The target was a protein from Pseudomonadota containing a lysozyme inhibitor LprI-like N-terminal domain. The site on it was a mostly helical surface, where aromatic and aliphatic side chains lay among charged and polar ones.

Target sequence: MRMRSILSRRVFAVLVLAASSSAQAQDCKADDYSPICTDMRAQAAYEAADGDLNKVYQQVLKRLSQPRTEDIDYPALKTKFTQAQRQWVRFRDSECDAWYGVNQAGTGRNADQMACLLKRTQQRTGQLQEWQAYLP

Starting minibinder, 80 residues: NFKNMTKKEKEELVEKLKELAKIDNNLYNLLFELKDIVGEAIKKSPTRDAIELAQIIDAMIDVSDEIDEEIQELIEEVKK

Predicted starting complex, target first:
Amino acid sequence: MRMRSILSRRVFAVLVLAASSSAQAQDCKADDYSPICTDMRAQAAYEAADGDLNKVYQQVLKRLSQPRTEDIDYPALKTKFTQAQRQWVRFRDSECDAWYGVNQAGTGRNADQMACLLKRTQQRTGQLQEWQAYLP
Amino acid sequence: NFKNMTKKEKEELVEKLKELAKIDNNLYNLLFELKDIVGEAIKKSPTRDAIELAQIIDAMIDVSDEIDEEIQELIEEVKK
Repeated sequence: MRMRSILSRRVFAVLVLAASSSAQAQDCKADDYSPICTDMRAQAAYEAADGDLNKVYQQVLKRLSQPRTEDIDYPALKTKFTQAQRQWVRFRDSECDAWYGVNQAGTGRNADQMACLLKRTQQRTGQLQEWQAYLP
Repeated sequence: NFKNMTKKEKEELVEKLKELAKIDNNLYNLLFELKDIVGEAIKKSPTRDAIELAQIIDAMIDVSDEIDEEIQELIEEVKK
């Protein structure tokens, strides 16, 4: 029996915080909801989450970096895990890019893409942390 | 909201969804290869950790199957 997807029926919609703006190009206070500052905070959140994912990914790679044992073909597992992660990154980027194709106009477009990337990246980090728990 | 999209926008979205489905299919196949490697280990030595890892890989495969179904449904909805 296949589990219902979190993608079911338009779940790609993301929350966008609307803000009145008073622009400072690179110095955004937490209560500045201008479009520029909303975009900058969304991008920073995604970049931080991507950094966290890469840390967990490298920890999994380290645990898979072992010679073949009698029971487990660690080199083959590492190769397929690496290939799977590369495809997952392509999936994340392609899915979040598709949201731009659905709505090509409007304020907050960049923040919507960043929120998509953030959510997907955090979910993947959790999955890899679960996987890591069962590696030697 | 597909009703407000132009024909060109719908065609572009369909092509992006088709590319997304190809990427998901590649991931699906790689997850099965991962499952096969862990499965051979379980046949030789059914440790708790190997069994739990296989279950996690199975959950990822199930999610990939659901994603493919949703993408195909979206393609059909956009084309209407």

The binder began with two helices against this surface. Helix 1 ran along target residues from I72 to V102, while helix 2 covered the target's W131 and Y134 and reached its N-terminal segment. All structures and outcomes described here were computed, and none was tested in the laboratory.

## Candidate 1: E19W, E70Y

With E19W in helix 1 and E70Y in helix 2, the binder was predicted to bind far worse. Binder E19 had grazed target R90, and binder E70 had rested on target S8. The version with two bulky aromatics could not be placed reliably, so no new contacts explained the loss. The starting sequence remained the working design.

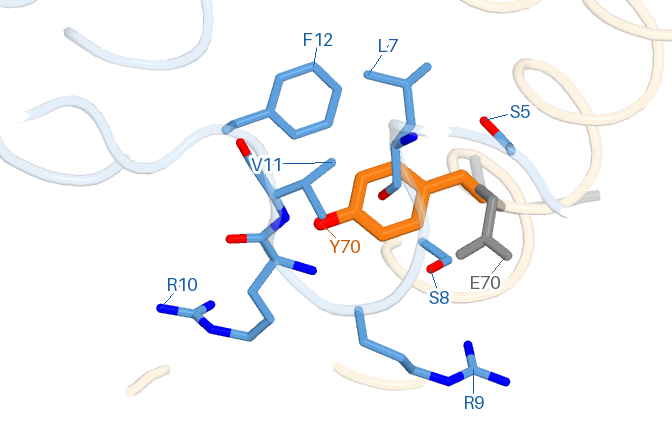
E70Y overlaid on the earlier pose near target S8, R9 and R10, with the old side chain gray, the new one orange and target residues blue. Dashes in these pictures mark polar contacts in a single prediction; the description keeps to bonds found in a majority of the models.

## Candidate 2: K44E, E73D

K44E and E73D were expected to reduce affinity and were not kept. In helix 1, K44 had lain against target D71 and hydrogen-bonded to the backbone of target E70. Glutamate only brushed D71, plausibly repelled by this acidic loop, and binder D49 also lost target Y134. Position 73 in helix 2 made no lasting contact in either form.

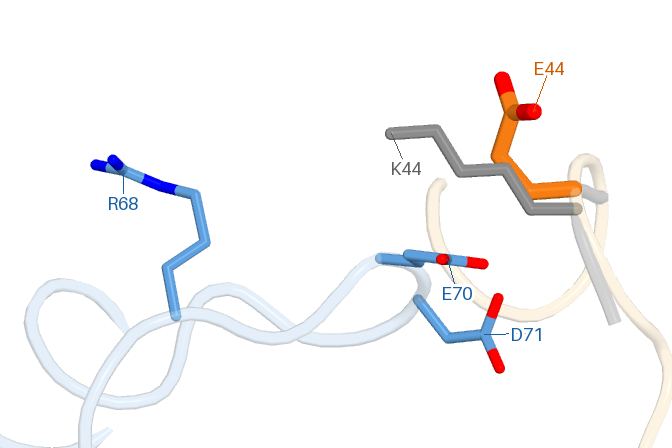
K44E beside target R68, E70 and D71.

## Candidate 3: S45K, E52M

Pairing S45K in the binder's loop with E52M in helix 2 was predicted to improve binding. Position 45 still skimmed target D71, and position 52 still lay on target Y134, whose ring may suit methionine better than a carboxylate. The pose shifted, adding backbone hydrogen bonds from binder I23 to target Q87 and from binder L53 to target W131; L53 also reached Y134. Neither mutation was tested alone, and both entered the working design.

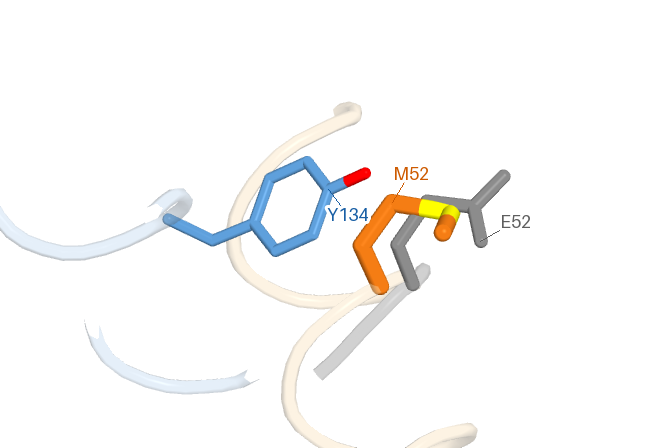
E52M next to target Y134.

## Candidate 4: Y28F, L30F, D62S

Predicted affinity was much lower with Y28F, L30F and D62S, so all were dropped. Binder positions 28 and 62 had no stable target partner before or after. In helix 1, F30 met the same target residues as leucine (Q83, A84 and Q87), but binder I23 lost its hydrogen bond. The larger ring may have nudged the helix, though the contacts hardly explained so large a decline.

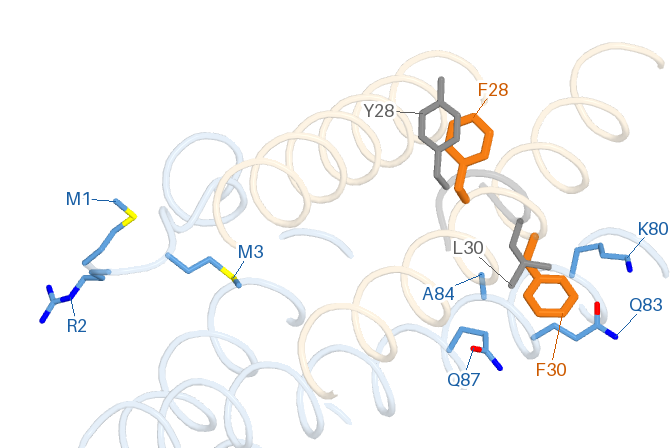
L30F and Y28F with target M1, R2, M3, K80, Q83, A84 and Q87.

## Candidate 5: L30F, D49M

The combination of L30F and D49M underperformed in silico and was set aside. In helix 2, M49 exchanged aspartate's faint touch on target Y134 for packing against target I72, L135 and P136. Binder F30 kept leucine's partners, but the I23 hydrogen bond vanished again, and binder L53 left Y134. Added nonpolar contact apparently did not offset the disturbance elsewhere.

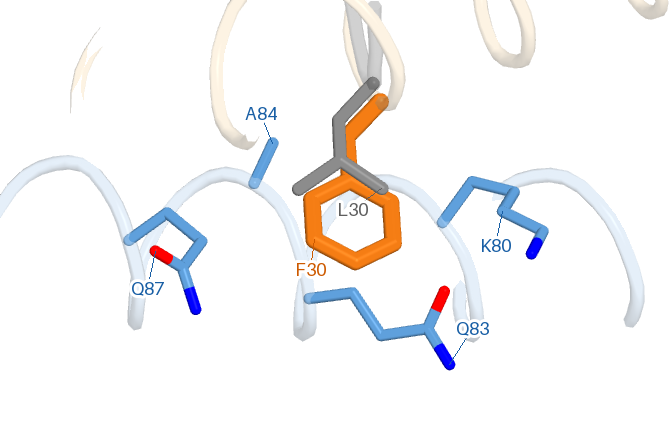
L30F among target K80, Q83, A84 and Q87.

## Candidate 6: D24M, A41K

D24M and A41K, both in helix 1, were predicted to impair binding severely. Binder D24 had sat on target F91, and binder A41 on target I72; afterwards, no dependable complex emerged. A long, charged lysine might fit poorly where alanine met isoleucine, but this pair could not separate the two effects. The working design was unchanged.

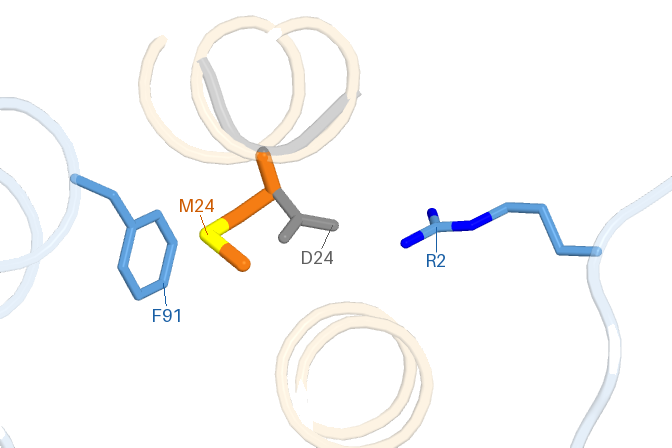
D24M superimposed on the earlier pose, with target R2 and F91.

## Candidate 7: L30G, L34Y, E66Y

A binder carrying L30G, L34Y and E66Y was predicted to bind much worse and was discarded. Its L30 had covered target Q83, A84 and Q87, and its L34 had nestled among target L77, K80, F81 and W131. Neither replacement held a contact. In a different pose, binder Y66 hydrogen-bonded to target R4 and leaned on R4 and L7, whereas E66 had lacked a steady partner. Removing one leucine side chain and enlarging the other probably spoiled the fit of helix 1.

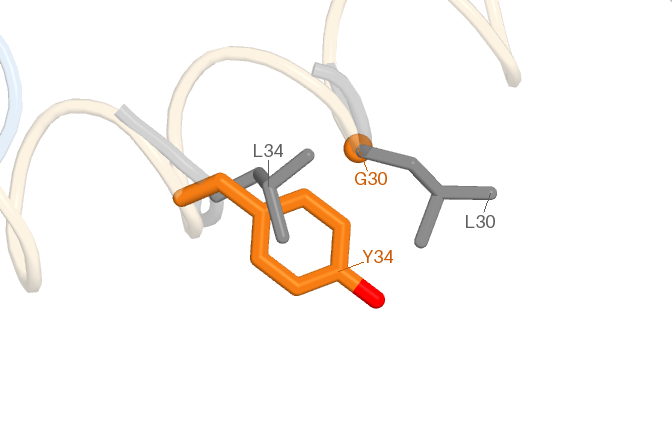
L34Y and L30G, with the old binder laid onto the new pose and no target residue near enough to draw.

## Candidate 8: E33K, D49E

E33K with D49E was expected to reduce affinity sharply, and neither was retained. In helix 1, E33 had formed a salt bridge with target K80, so lysine would have put like charges together. The binder docked differently, its K33 just reaching target Q58 and its E49 losing aspartate's light contact with target Y134. Charge reversal seemed the likelier cause, although it was not isolated.

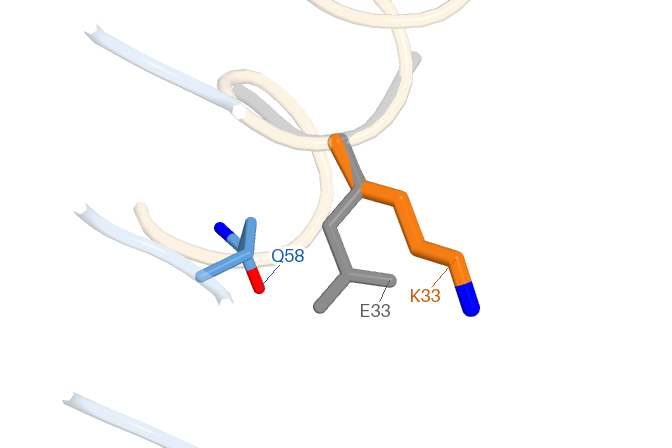
E33K near target Q58, with the old binder overlaid on the new pose.

## Candidate 9: D24N, A41D

D24N plus A41D underperformed badly in silico and went no further. Binder position 24 stayed on target F91. Binder D41 kept alanine's contact with target I72, adding target D71 and a hydrogen bond to the backbone of target D73. However, the contacts that binder I23 and L53 had gained in candidate 3 disappeared. A carboxylate beside this acidic loop may have cost more than its hydrogen bond returned.

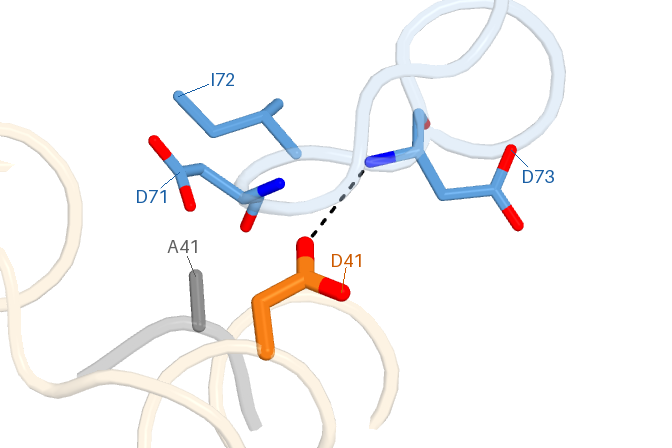
A41D against target D71, I72 and D73.

## Candidate 10: E9W, L30D

After E9W and L30D in helix 1, predicted affinity was far lower. Binder E9 had only grazed target V102, whereas binder L30 had been seated on target Q83, A84 and Q87. No trustworthy pose was found. Burying a charge in leucine's place is usually costly and could account for the result. The working design stood.

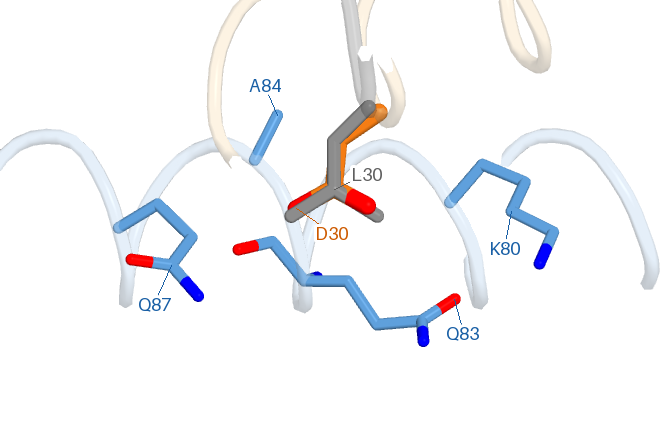
L30D with target K80, Q83, A84 and Q87.

## Candidate 11: L31P, D68S

L31P and D68S were predicted to impair binding greatly and were rejected. Binder L31 had made marginal contact with target A84, binder D68 had none that lasted, and the variant's placement was uncertain. Proline lacks the backbone hydrogen-bond donor that helices rely on, so it may have distorted helix 1 between L30 and L34.

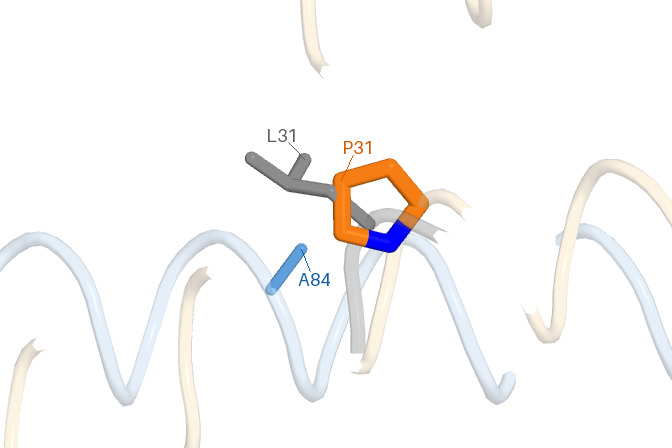
L31P close to target A84.

## Candidate 12: I57V, E70V

Two helix 2 mutations, I57V and E70V, gave much lower predicted affinity and were left behind. Binder V57 still met target W131, and binder position 70 had no steady partner either way. Binder L53 lost its backbone hydrogen bond to W131, while binder K16 gained target D97. The shorter side chain at 57 may have loosened the packing, but these modest changes did not explain the size of the loss.

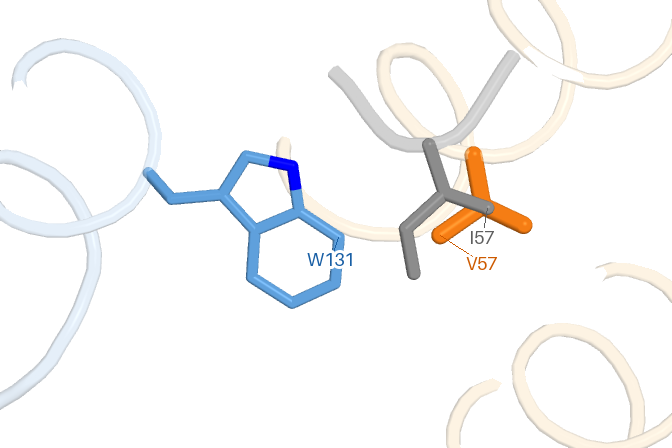
I57V beside target W131.

## Candidate 13: D24M, A59S, M60D

Together, D24M, A59S and M60D outperformed the working design in silico, and all were carried forward. In helix 2, M60 had simply rested on target Q127. Aspartate there formed a salt bridge with target R124, hydrogen-bonded to target Q127 and W131, and lay against the tryptophan. Binder M24 gave target F91 a less polar neighbor, and binder S59 brushed target E130, which alanine had not.

Elsewhere, binder L13, D49 and A50 gained target W99, P136 and I72, respectively, while binder L27 left target Q87 and the backbone hydrogen bonds of binder I23 and L53 went. The polar network offered a plausible reason for the gain, though no single mutation could be credited. Since D24M was tolerated here, A41K became the stronger suspect in candidate 6.

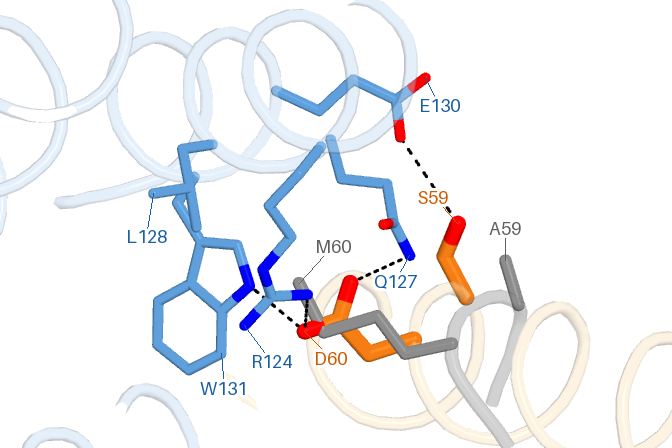
M60D and A59S with target R124, Q127, E130 and W131.

## Candidate 14: K16E, L27K, L53R

K16E, L27K and L53R were expected to reduce affinity steeply, and none was adopted. Binder K16 had contacted target A98, binder L27 target A84 and W88, and binder L53 target I72 and L135. No convincing pose remained, perhaps because two leucines facing nonpolar patches had become charged.

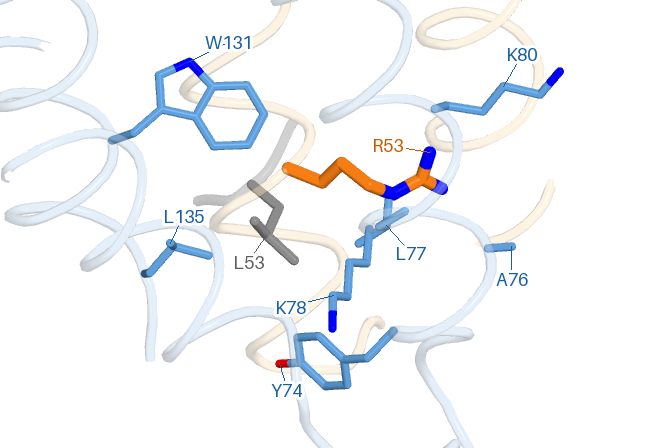
L53R laid onto the earlier pose, near target L77, W131 and L135.

## Candidate 15: L30F, D49M, I56G

The variant with L30F, D49M and I56G was predicted to bind worse and was not kept. In helix 2, I56 had spanned target E130, W131 and Y134, and glycine held none of them. Binder F30 retained leucine's partners, while binder M49 added target I72 and L135 to P136. Some contacts formed elsewhere, but binder V38, A50 and D60 lost their packing on target L77, I72 and W131. Uncovering the aromatic patch probably contributed.

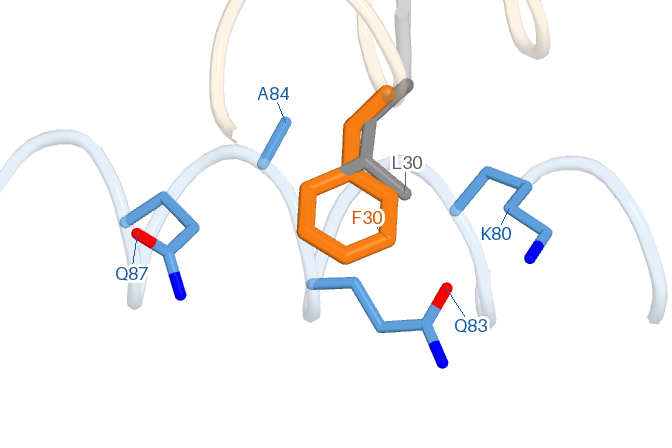
L30F facing target K80, Q83, A84 and Q87.

## Candidate 16: L30F, I56G

L30F and I56G, without D49M, also underperformed in silico, leaving the working design in place. Binder F30 had the same partners as leucine, binder G56 only skimmed target W131 and Y134, and binder A50 and D60 again lost packing. D49M was therefore not needed for the decline, but the other two mutations' shares remained unresolved.

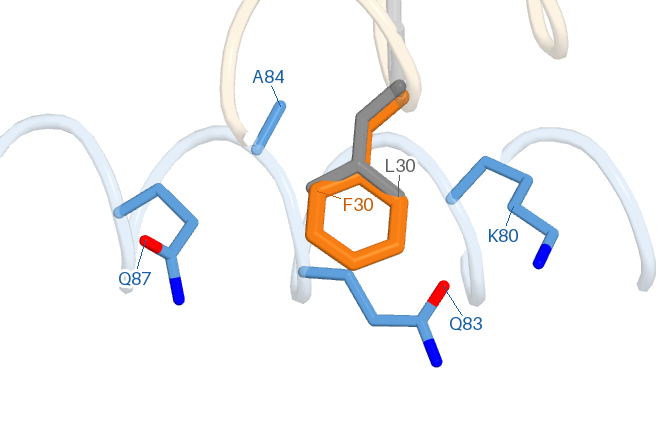
L30F alongside target K80, Q83, A84 and Q87.

## The resulting design

The best design overall was candidate 13: NFKNMTKKEKEELVEKLKELAKIMNNLYNLLFELKDIVGEAIKKKPTRDAIMLAQIIDSDIDVSDEIDEEIQELIEEVKK

It carried D24M, S45K, E52M, A59S and M60D, had a confidently modelled interface, and was predicted to bind far better than the starting design.

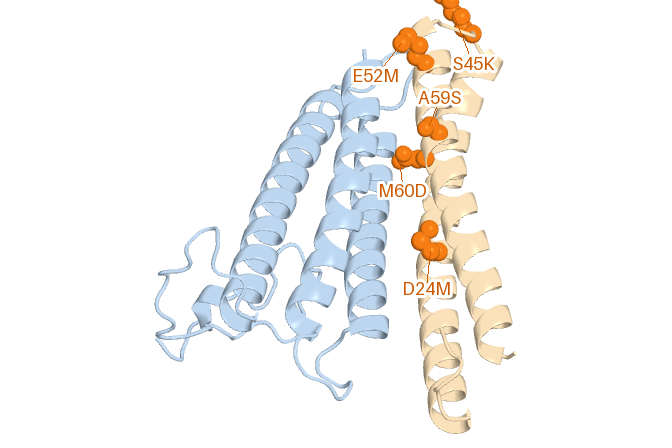
The whole final complex, with the target pale blue, the binder pale orange and side chains that differ from the start as orange spheres.

The predictions favored a closely fitted nonpolar face on helix 1: L20, I23 and M24 around target F91, L27 on target W88, L30 on target A84, and L34, I37 and V38 around target L77. On helix 2, they favored M52, L53, I56 and I57 over the target's W131, Y134 and L135. Charge was favored where it had a partner, with binder E33 at target K80 and binder D60 at target R124, Q127 and W131.

Because mutations came in groups, the warnings were inferences. The predictions favored keeping leucine at binder position 30 over a larger, smaller or charged residue, alanine at 41, and full-sized aliphatic side chains at 56 and 57. They argued against proline within helix 1, charges at binder positions 27 and 53, a positive residue facing target K80, and acidic residues beside the target's E70 to D73 loop.